# Shaping a nanobody against a periplasmic protein

The target, a periplasmic protein from Enterobacteriaceae: MKKLMIAITLATVAAAPAHAINAKYREQLERSGCNEMNAGQGCDIHKTKAQNAAEAKKSQNFSKFAGTYSVFLRNGQRIGNKIIVVKPHEVRYNGHLAERPRVVNGVLLFSVQEAQFSITSTHGNELGTWFNDANDTGGTIGR

The starting binder, a nanobody (VHH): EVQLVESGGGVVQPGGSLRLSCVASRIDISNLPMAWYRQTPGNQRDWLATIYPDGFTKYADSVKGRFTVSRDNAKNTVYLQMNSLRPEDTALYYCRDKVFDYWGQGTLVTVSS

In silico complex, binder last:
């Protein structure tokens, strides 16, 4: 889970009692099927439970991205040959399960420790990008 | 040739607001982590904010609550909304692509009475 600081901001009105605000927010969570951990981060409190469940199923189907991928530095140097393996419900990096793989708006996102990966295409020379904020590195994904 | 072009800088009074834009050409920024920095004379560039491909945003403590980073992928543009501006916000403001390490030329913001 990324930073909690970007979690849902409760609207506080100086005149409104805290329990009334919390009750309305809890009703939105219940109707949507979201919880405080995923609201605004993969679950939309303004959608129905069925809509959020359908989105969740779509986000965990990686079939469109199935295959193997290599990792390159900014300068084009290959640093990971066929190191990413995508299967319909699993993403591996160097043989280990990637963290939090998901499809959002047609992009396959996943993490490996502090590195973040985005696969946007299965055709052509540039299939995605990666970056690592911890050491300010990044590059491309290809075959 | 890839370019990032900042605009929207200018002179504003303390407490005022400005919105900076960073328009990218010959690179699609939709799925890139994009960041804003600023620089005062004689100092290194200071990181201010980053917007990530998954929509997550991160801010330096000095601007948290006053500045908001956003993007419009249809216009290939990143924005920095700056509110409650202070004289110490006077600087040259840069946008940066954190994957390919492209930088803009900067847009000057002056906050003065």
């Amino acid at each position: 889970m990324k930073k909690l600081m970007i979690a849902i901001t409760l609207a506080t009105v100086a005149a409104a009692p805290a329990h009334a605000i919390n009750a309305k927010y809890r009703e939105q969570l219940e109707r949507s099927g979201c919880n405080e951990m995923n609201a605004g981060q993969g679950c939309d409190i303004h959608k129905t439970k069925a809509q959020n469940a359908a989105e969740a199923k779509k986000s965990q189907n990686f079939s469109k991205f199935a295959g193997t991928y290599s990792v390159f530095l900014r300068n084009g140097q290959r640093i990971g040959n066929k190191i990413i393996v995508v299967k319909p419900h699993e993403v591996r990096y160097n043989g280990h399960l990637a963290e939090r793989p998901r499809v959002v708006n047609g992009v396959l996102l996943f993490s490996v420790q502090e590195a973040q990966f985005s696969i946007t295409s299965t055709h052509g020379n540039e299939l995605g990008t990666w970056f690592n904020d911890a050491n300010d590195t990044g590059g491309t994904i290809g075959r | 040739e890839v370019q990032l072009v900042e605009s929207g800088g200018g002179v504003v009074q303390p407490g005022g607001s400005l919105r900076l834009s960073c328009v990218a050409s010959r690179i699609d920024i939709s799925n890139l982590p994009m960041a804003w920095y600023r620089q005062t004379p004689g100092n290194q560039r200071d990181w201010l904010a980053t917007i990530y491909p998954d929509g997550f945003t991160k801010y330096a403590d000095s601007v948290k609550g006053r500045f908001t980073v956003s993007r419009d992928n249809a216009k290939n543009t990143v924005y920095l909304q700056m509110n409650s501006l202070r004289p110490e916000d006077t600087a040259l403001y840069y946008c940066r692509d954190k994957v390919f390490d492209y930088w803009g030329q900067g847009t000057l913001v002056t906050v003065s009475s």

The site lies mostly on the target's strands, with neighbouring loop residues such as Arg74, Asn105 and Asp133. The nanobody's binding loops are CDR1, CDR2 and CDR3, and numbering runs sequentially along each chain, without an antibody scheme.

All structures and effects here come from computation, not from experiment. Every mutation is in the binder, and each mutant is built on and compared with the baseline, the best design so far. The first baseline is the starting design, which the modelling cannot place reliably on the target.

## CDR3 and its neighbouring loops

Mutant 1. Is predicted binding worse or better with Val99 to Ala and Asp101 to Ser?

Result: Worse. These mutations trim a hydrophobic side chain and remove a negative charge from CDR3. Neither design has a dependable pose, so contacts cannot explain the drop.

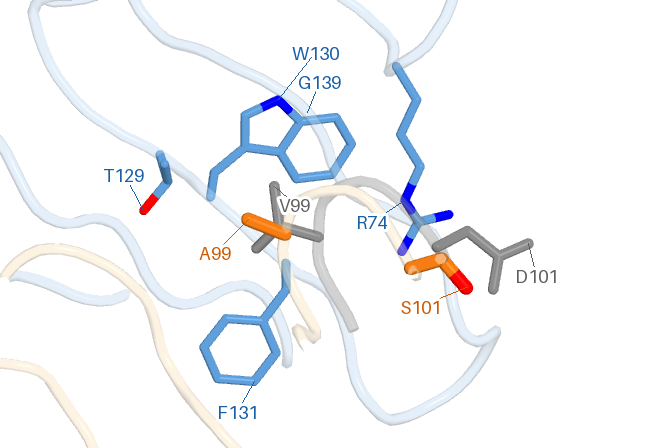
Val99 to Ala and Asp101 to Ser near target Arg74, Thr129 and Gly139, with old side chains in gray, new ones in orange and target residues in blue. Here and below, any dashes link polar atoms that lie close in one sampled model; the text follows the consensus of the predictions, so the two can differ.

Mutant 2. After Pro33 to Phe, Phe100 to Leu and Asp101 to Ser, does predicted binding go down?

Result: Yes, it goes down. CDR1 gains an aromatic ring, while CDR3 loses a ring and a charge. The pose stays uncertain, and no single mutation can be blamed.

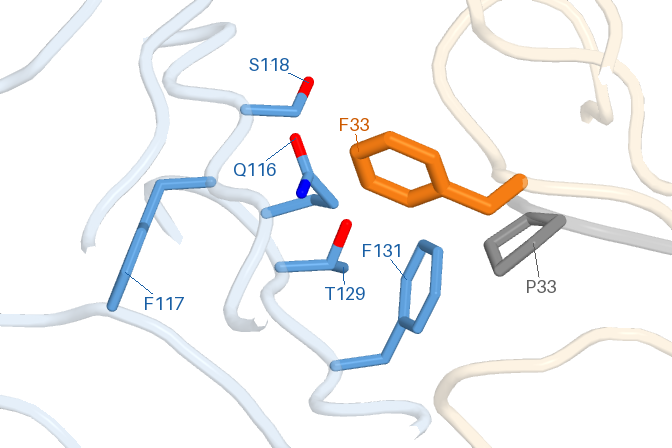
Pro33 to Phe near target Gln116, Phe117, Ser118 and Phe131.

Mutant 3. Is the mutant with Pro33 to Glu and Phe100 to Met predicted to bind worse than the baseline?

Result: Yes, worse. An acid enters CDR1 and a flexible chain replaces the CDR3 ring, but there are no trustworthy contacts to interpret.

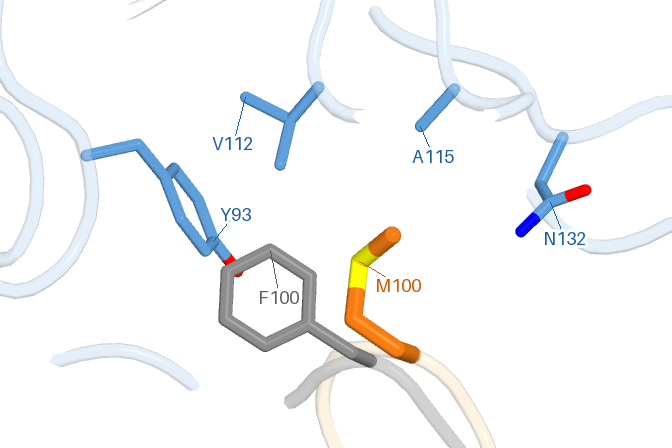
Phe100 to Met near target Tyr93, Val112 and Asn132, with the old binder laid onto the new pose.

Mutant 4. Is predicted binding worse or better with Pro33 to Leu and Lys58 to Glu?

Result: Worse. Adding hydrophobic bulk to CDR1 and reversing a charge in CDR2 leaves the binder's placement unresolved. The starting design remains the baseline.

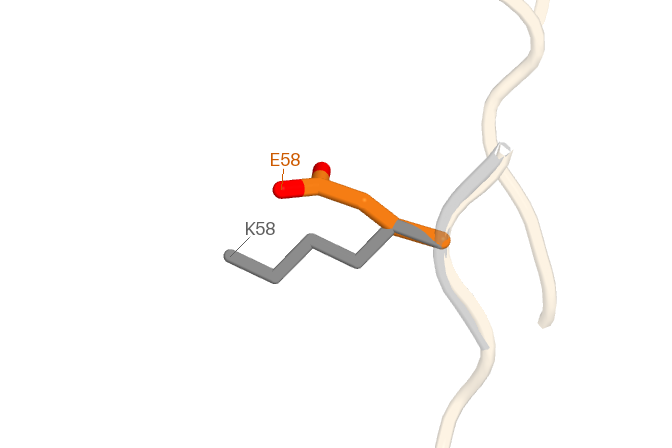
Lys58 to Glu, with the old binder laid onto the new pose and no target residue close enough to draw.

## The three loops and the strand surface

Mutant 5. After Asp54 to Gly, does predicted binding go down?

Result: No, it goes up instead. A credible pose appears, in which the backbone of Gly54 in CDR2 hydrogen-bonds to target Asn105. Glycine allows backbone shapes that other residues resist, which may help the loop settle in this sequence. This mutant becomes the baseline.

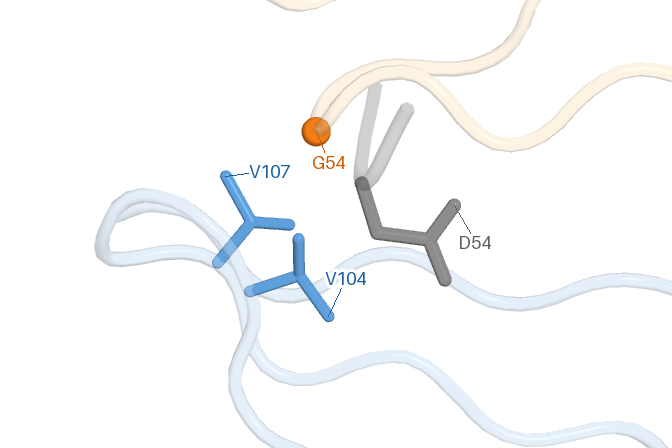
Asp54 to Gly near target Val104 and Val107, with the old binder laid onto the new pose.

Mutant 6. Is the mutant with Asn31 to Ser and Arg96 to Thr predicted to bind worse than the baseline?

Result: Yes, worse. In the baseline, Asn31 of CDR1 rests against target Thr120 and hydrogen-bonds to it, while its backbone bonds to target Thr129. Arg96 of CDR3 forms a salt bridge with target Asp136, despite lying near the target's positive Arg74. The mutant has no reliable pose, perhaps because Ser is shorter than Asn and Thr has no charge to offer.

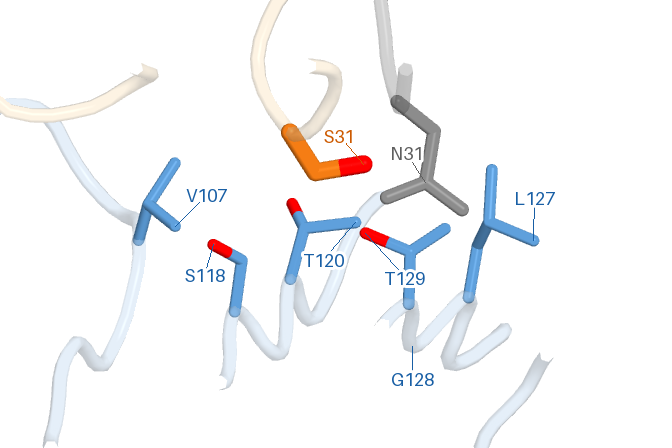
Asn31 to Ser near target Thr120, Gly128 and Thr129.

Mutant 7. Is predicted binding worse or better with Arg96 to Lys and Val99 to Asn?

Result: Much worse. The pose becomes uncertain again. Lys keeps the charge of Arg96 but changes its reach and bonding geometry. Val99 lies against target Thr129 and Gly139, with a backbone hydrogen bond to target Arg74, and polar Asn may suit that close fit poorly. Either mutation could be responsible.

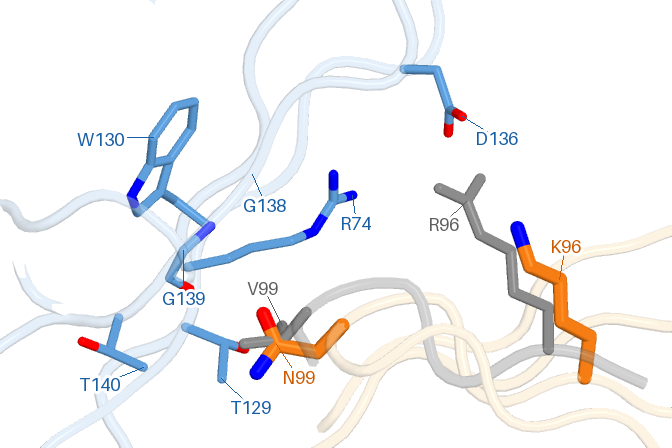
Arg96 to Lys and Val99 to Asn near target Arg74, Thr129, Asp136 and Gly139.

Mutant 8. After Pro33 to Ala and Val99 to Phe, does predicted binding go down?

Result: Yes, it falls sharply. No convincing pose survives. Pro33 only grazes target Thr129 and Phe131, so it has little contact to lose, though its rigidity could matter. A ring at position 99 plausibly crowds the space beside target Thr129 and Gly139.

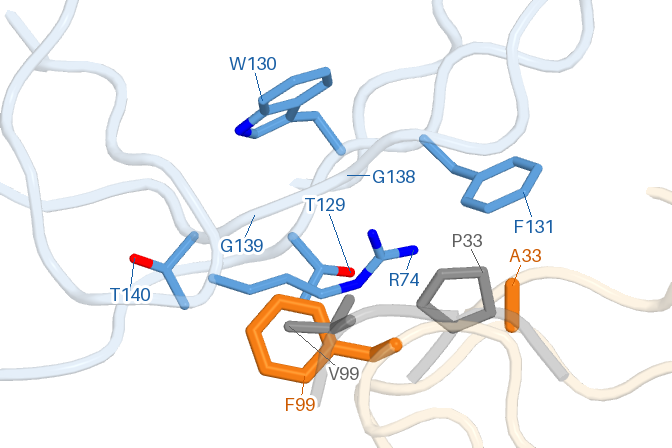
Pro33 to Ala and Val99 to Phe near target Thr129, Phe131 and Gly139.

Mutant 9. Is the mutant with Pro33 to Phe, Gly54 to Asp and Val99 to Ala predicted to bind worse than the baseline?

Result: No, it is far better. Where proline made only glancing contact, Phe33 lies against target Leu109, Gln116, Phe117, Ser118 and Phe131, a patch well suited to a broad nonpolar ring. The restored Asp54 keeps the backbone bond to target Asn105, adds a salt bridge with target Arg102 and meets target Val104 and Leu109.

Ala99 still contacts target Arg74 and Thr129, and now forms a backbone-to-backbone hydrogen bond with target Gly139, perhaps because a smaller side chain lets the chains approach. Elsewhere, binder Pro53 gains contact with target Val107 and binder Asp101 with target Arg74, while binder Tyr52 and Lys58 lose their bonds to target Asp133.

The credit belongs to the combination: Phe33 and Ala99 each appeared in an earlier losing mutant, and Asp54 was present at the start. All three are carried into the new baseline.

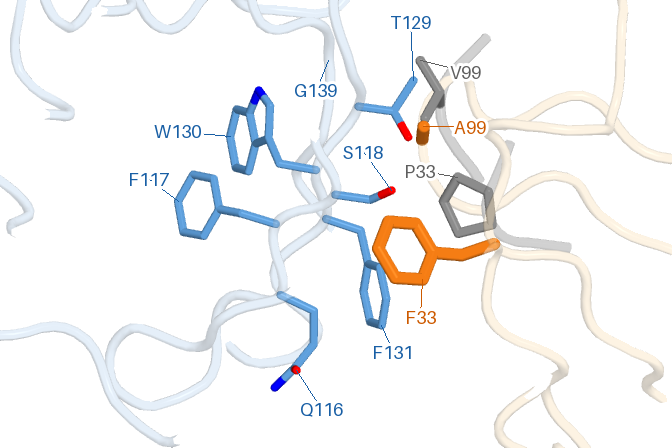
Pro33 to Phe and Val99 to Ala near target Gln116, Phe117, Phe131 and Gly139.

## CDR1, CDR2 and the surrounding contacts

Mutant 10. Is predicted binding worse or better with Ser30 to Met?

Result: Neither; it is about the same. Ser30 in CDR1 has no lasting contact, whereas Met reaches target Thr120. Binder Pro53 meanwhile loses contact with target Val107, which may cancel any gain. The baseline keeps Ser30.

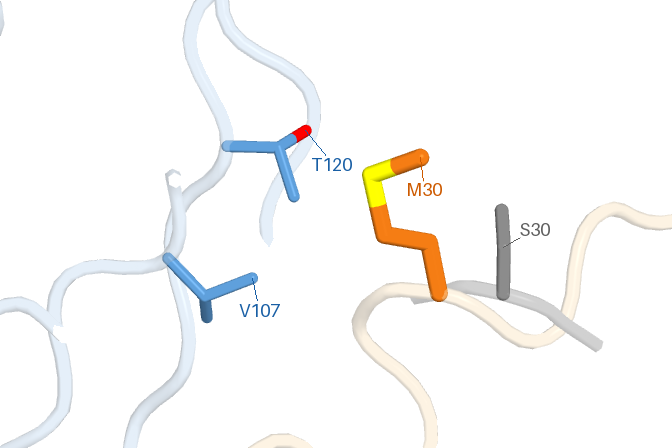
Ser30 to Met near target Val107 and Thr120.

Mutant 11. After Asn31 to Glu, Asp54 to His and Ala99 to Gln, does predicted binding go down?

Result: Yes, a long way. Contacts in all three loops are disturbed at once, and the pose is no longer dependable. Glu brings a charge next to target Thr120, His cannot replace the acid facing target Arg102, and Gln may be too long beside target Gly139. Their separate effects are unknown.

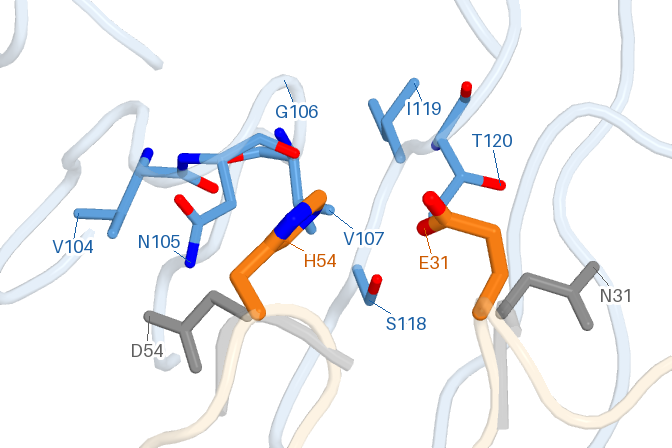
Asn31 to Glu and Asp54 to His near target Val104, Asn105 and Thr120, with the mutant laid onto the baseline's pose.

Mutant 12. Is the Tyr52 to Ala mutant predicted to bind worse than the baseline?

Result: Yes, far worse. Tyr52 in CDR2 leans on target Gln116, and Ala makes no lasting contact. Binder Phe33 also loses touch with target Ser118, and Ala99 loses its backbone bond to target Gly139. This single mutation suggests that the tyrosine steadies the interface well beyond its own contact.

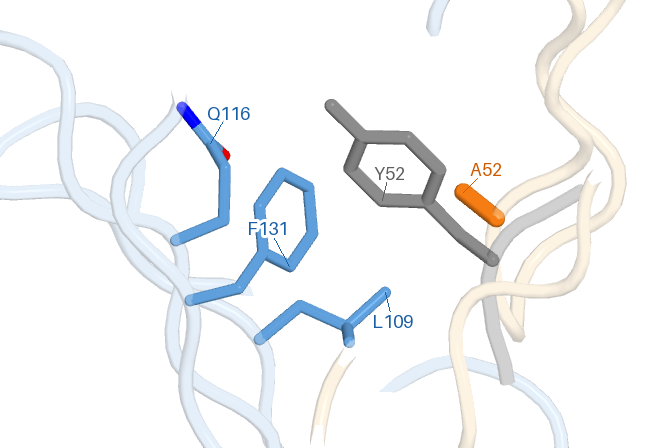
Tyr52 to Ala near target Leu109, Gln116 and Phe131.

Mutant 13. Is predicted binding worse or better with Leu32 to Pro, Asp54 to Gln and Phe100 to Ser?

Result: Much worse. The binder can no longer be placed with confidence. Leu32 only brushes target Thr129, but proline could distort CDR1. Gln lacks the charge to pair with target Arg102, and Ser removes the ring that covers target Thr129 and Thr140. Any of these could contribute.

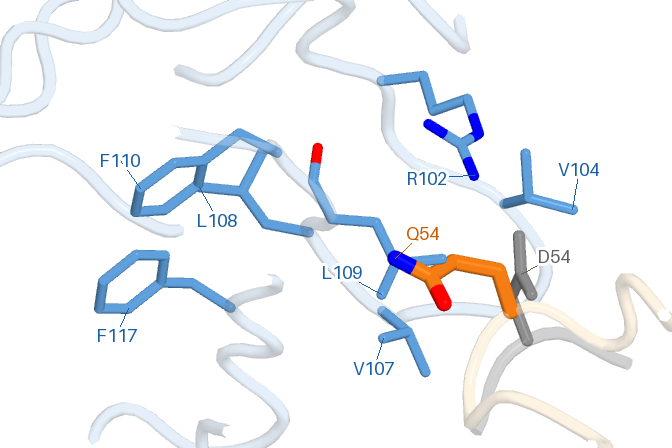
Asp54 to Gln near target Arg102, Val104 and Leu109, with the mutant laid onto the baseline's pose.

Mutant 14. After Phe33 to Tyr, Asp54 to Glu and Phe56 to Val, does predicted binding go down?

Result: Yes, steeply. The mutant lacks a reliable pose. Tyr adds a hydroxyl that may fit poorly among target Leu109, Phe117 and Phe131, and Glu lengthens the acid facing target Arg102. Phe56 in CDR2 has only a faint contact with that arginine. Even conservative substitutions can be costly together.

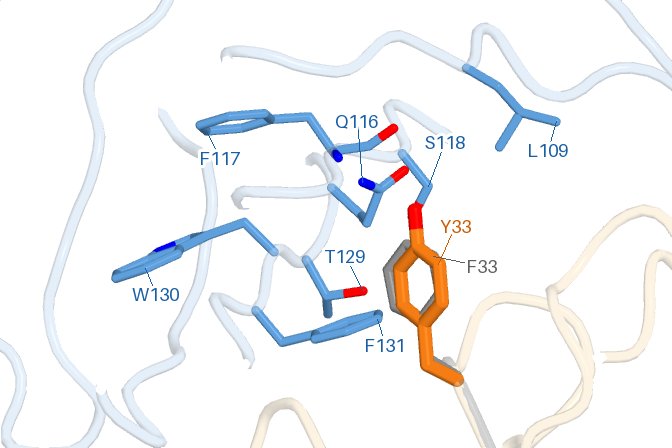
Phe33 to Tyr near target Leu109, Phe117 and Phe131.

## CDR2, CDR3 and the edge of the site

Mutant 15. Is the mutant with Pro53 to Thr, Asp54 to Glu and Ala99 to Val predicted to bind worse than the baseline?

Result: Yes, far worse. Pro53 in CDR2 touches target Val107 and Ser118; Thr gives up the valine but hydrogen-bonds to the serine. Glu54 lies against target Val104, Asn105 and Val107 and bonds to Asn105, yet the salt bridge with target Arg102 is gone. Val99 touches target Gly139 without the backbone bond, and binder Phe33 trades target Leu109 for Trp130. The lost bonds suggest that the longer side chains at 54 and 99 fit this pose less well.

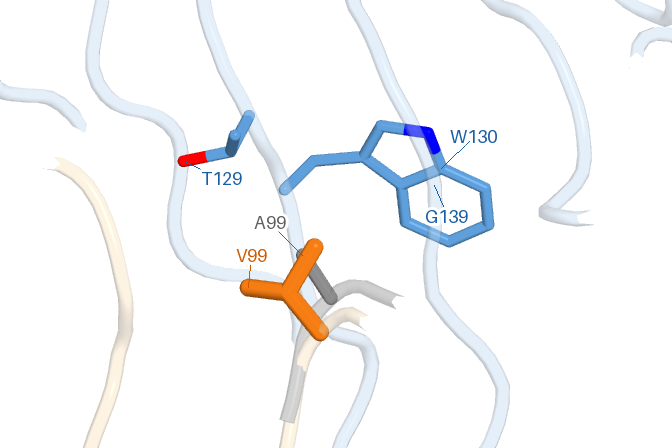
Ala99 to Val near target Thr129, Trp130 and Gly139.

Mutant 16. Is predicted binding worse or better with Pro53 to Thr and Asp101 to Ser?

Result: Better. Thr53 again hydrogen-bonds to target Ser118, now with Asp54 and Ala99 intact. Asp101 sits against target Arg74 but also near the target's negative Asp136. Ser barely reaches the arginine, yet presumably relieves the repulsion. Binder Asn31 also gains contact with target Gly128. Both mutations appeared in losing combinations and neither is tested alone, so they share the credit and enter the baseline together.

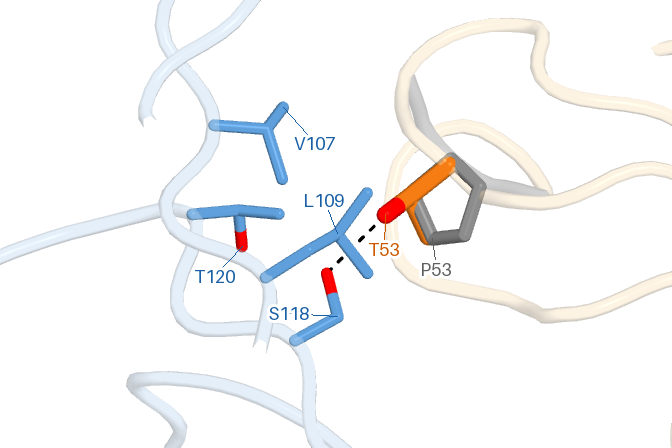
Pro53 to Thr near target Val107, Ser118 and Thr120.

Mutant 17. After Tyr59 to Ile, does predicted binding go down?

Result: No, it stays about level. Neither side chain at this CDR2 position holds a contact with the target, which probably explains the indifference. The baseline keeps Tyr59.

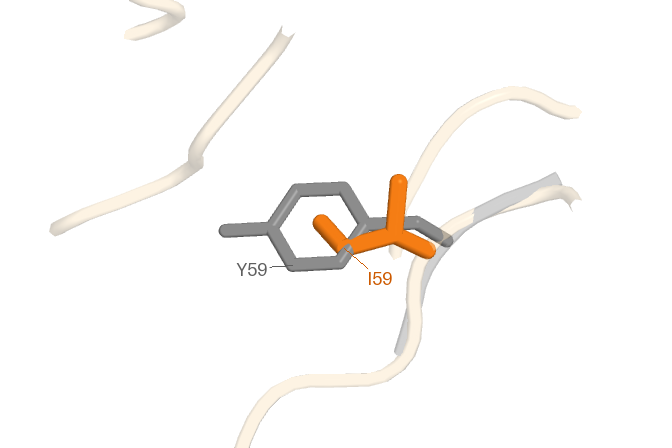
Tyr59 to Ile, with no target residue close enough to draw.

## What the target asks of a binder

The best design overall is mutant 16: EVQLVESGGGVVQPGGSLRLSCVASRIDISNLFMAWYRQTPGNQRDWLATIYTDGFTKYADSVKGRFTVSRDNAKNTVYLQMNSLRPEDTALYYCRDKAFSYWGQGTLVTVSS

It differs from the start by Pro33 to Phe, Pro53 to Thr, Val99 to Ala and Asp101 to Ser. Its interface is modelled with confidence, and its predicted binding is far better.

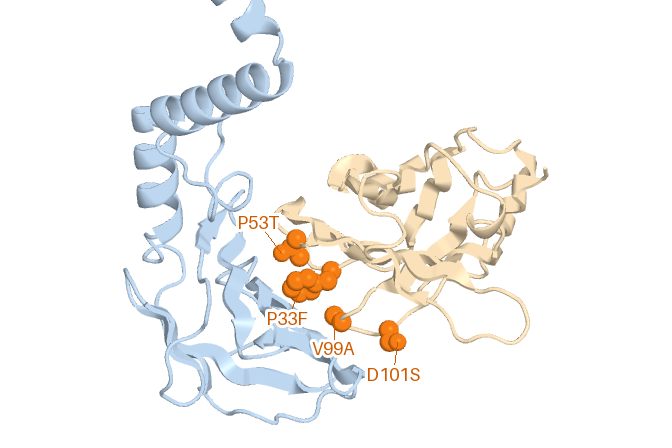
The whole final complex, with the target in pale blue, the binder in pale orange and side chains that differ from the start as orange spheres.

In CDR1 and CDR2, the predictions favor Phe33 on the target patch around Leu109, Phe117 and Phe131, supported by Tyr52 against target Leu109 and Gln116. Polar side chains complete the fit: Asn31 bonds to target Thr120, Thr53 to target Ser118, and the short acid Asp54 pairs with target Arg102.

In CDR3, they favor a small Ala99 whose backbone can reach target Gly139, the Phe100 ring against target Thr140, and a neutral Ser101. The binder's positive Arg96 and Lys98 pair with target Asp136 and Asp133 respectively, although Lys98 is never varied.

The clearest predicted cost comes from removing the Tyr52 ring. Combinations that enlarge position 99, replace Arg96 or Phe100, or put His, Gln or Glu at 54 also fare poorly, though the evidence on each residue is less direct. The substitutions tried at 30 and 59 make little predicted difference.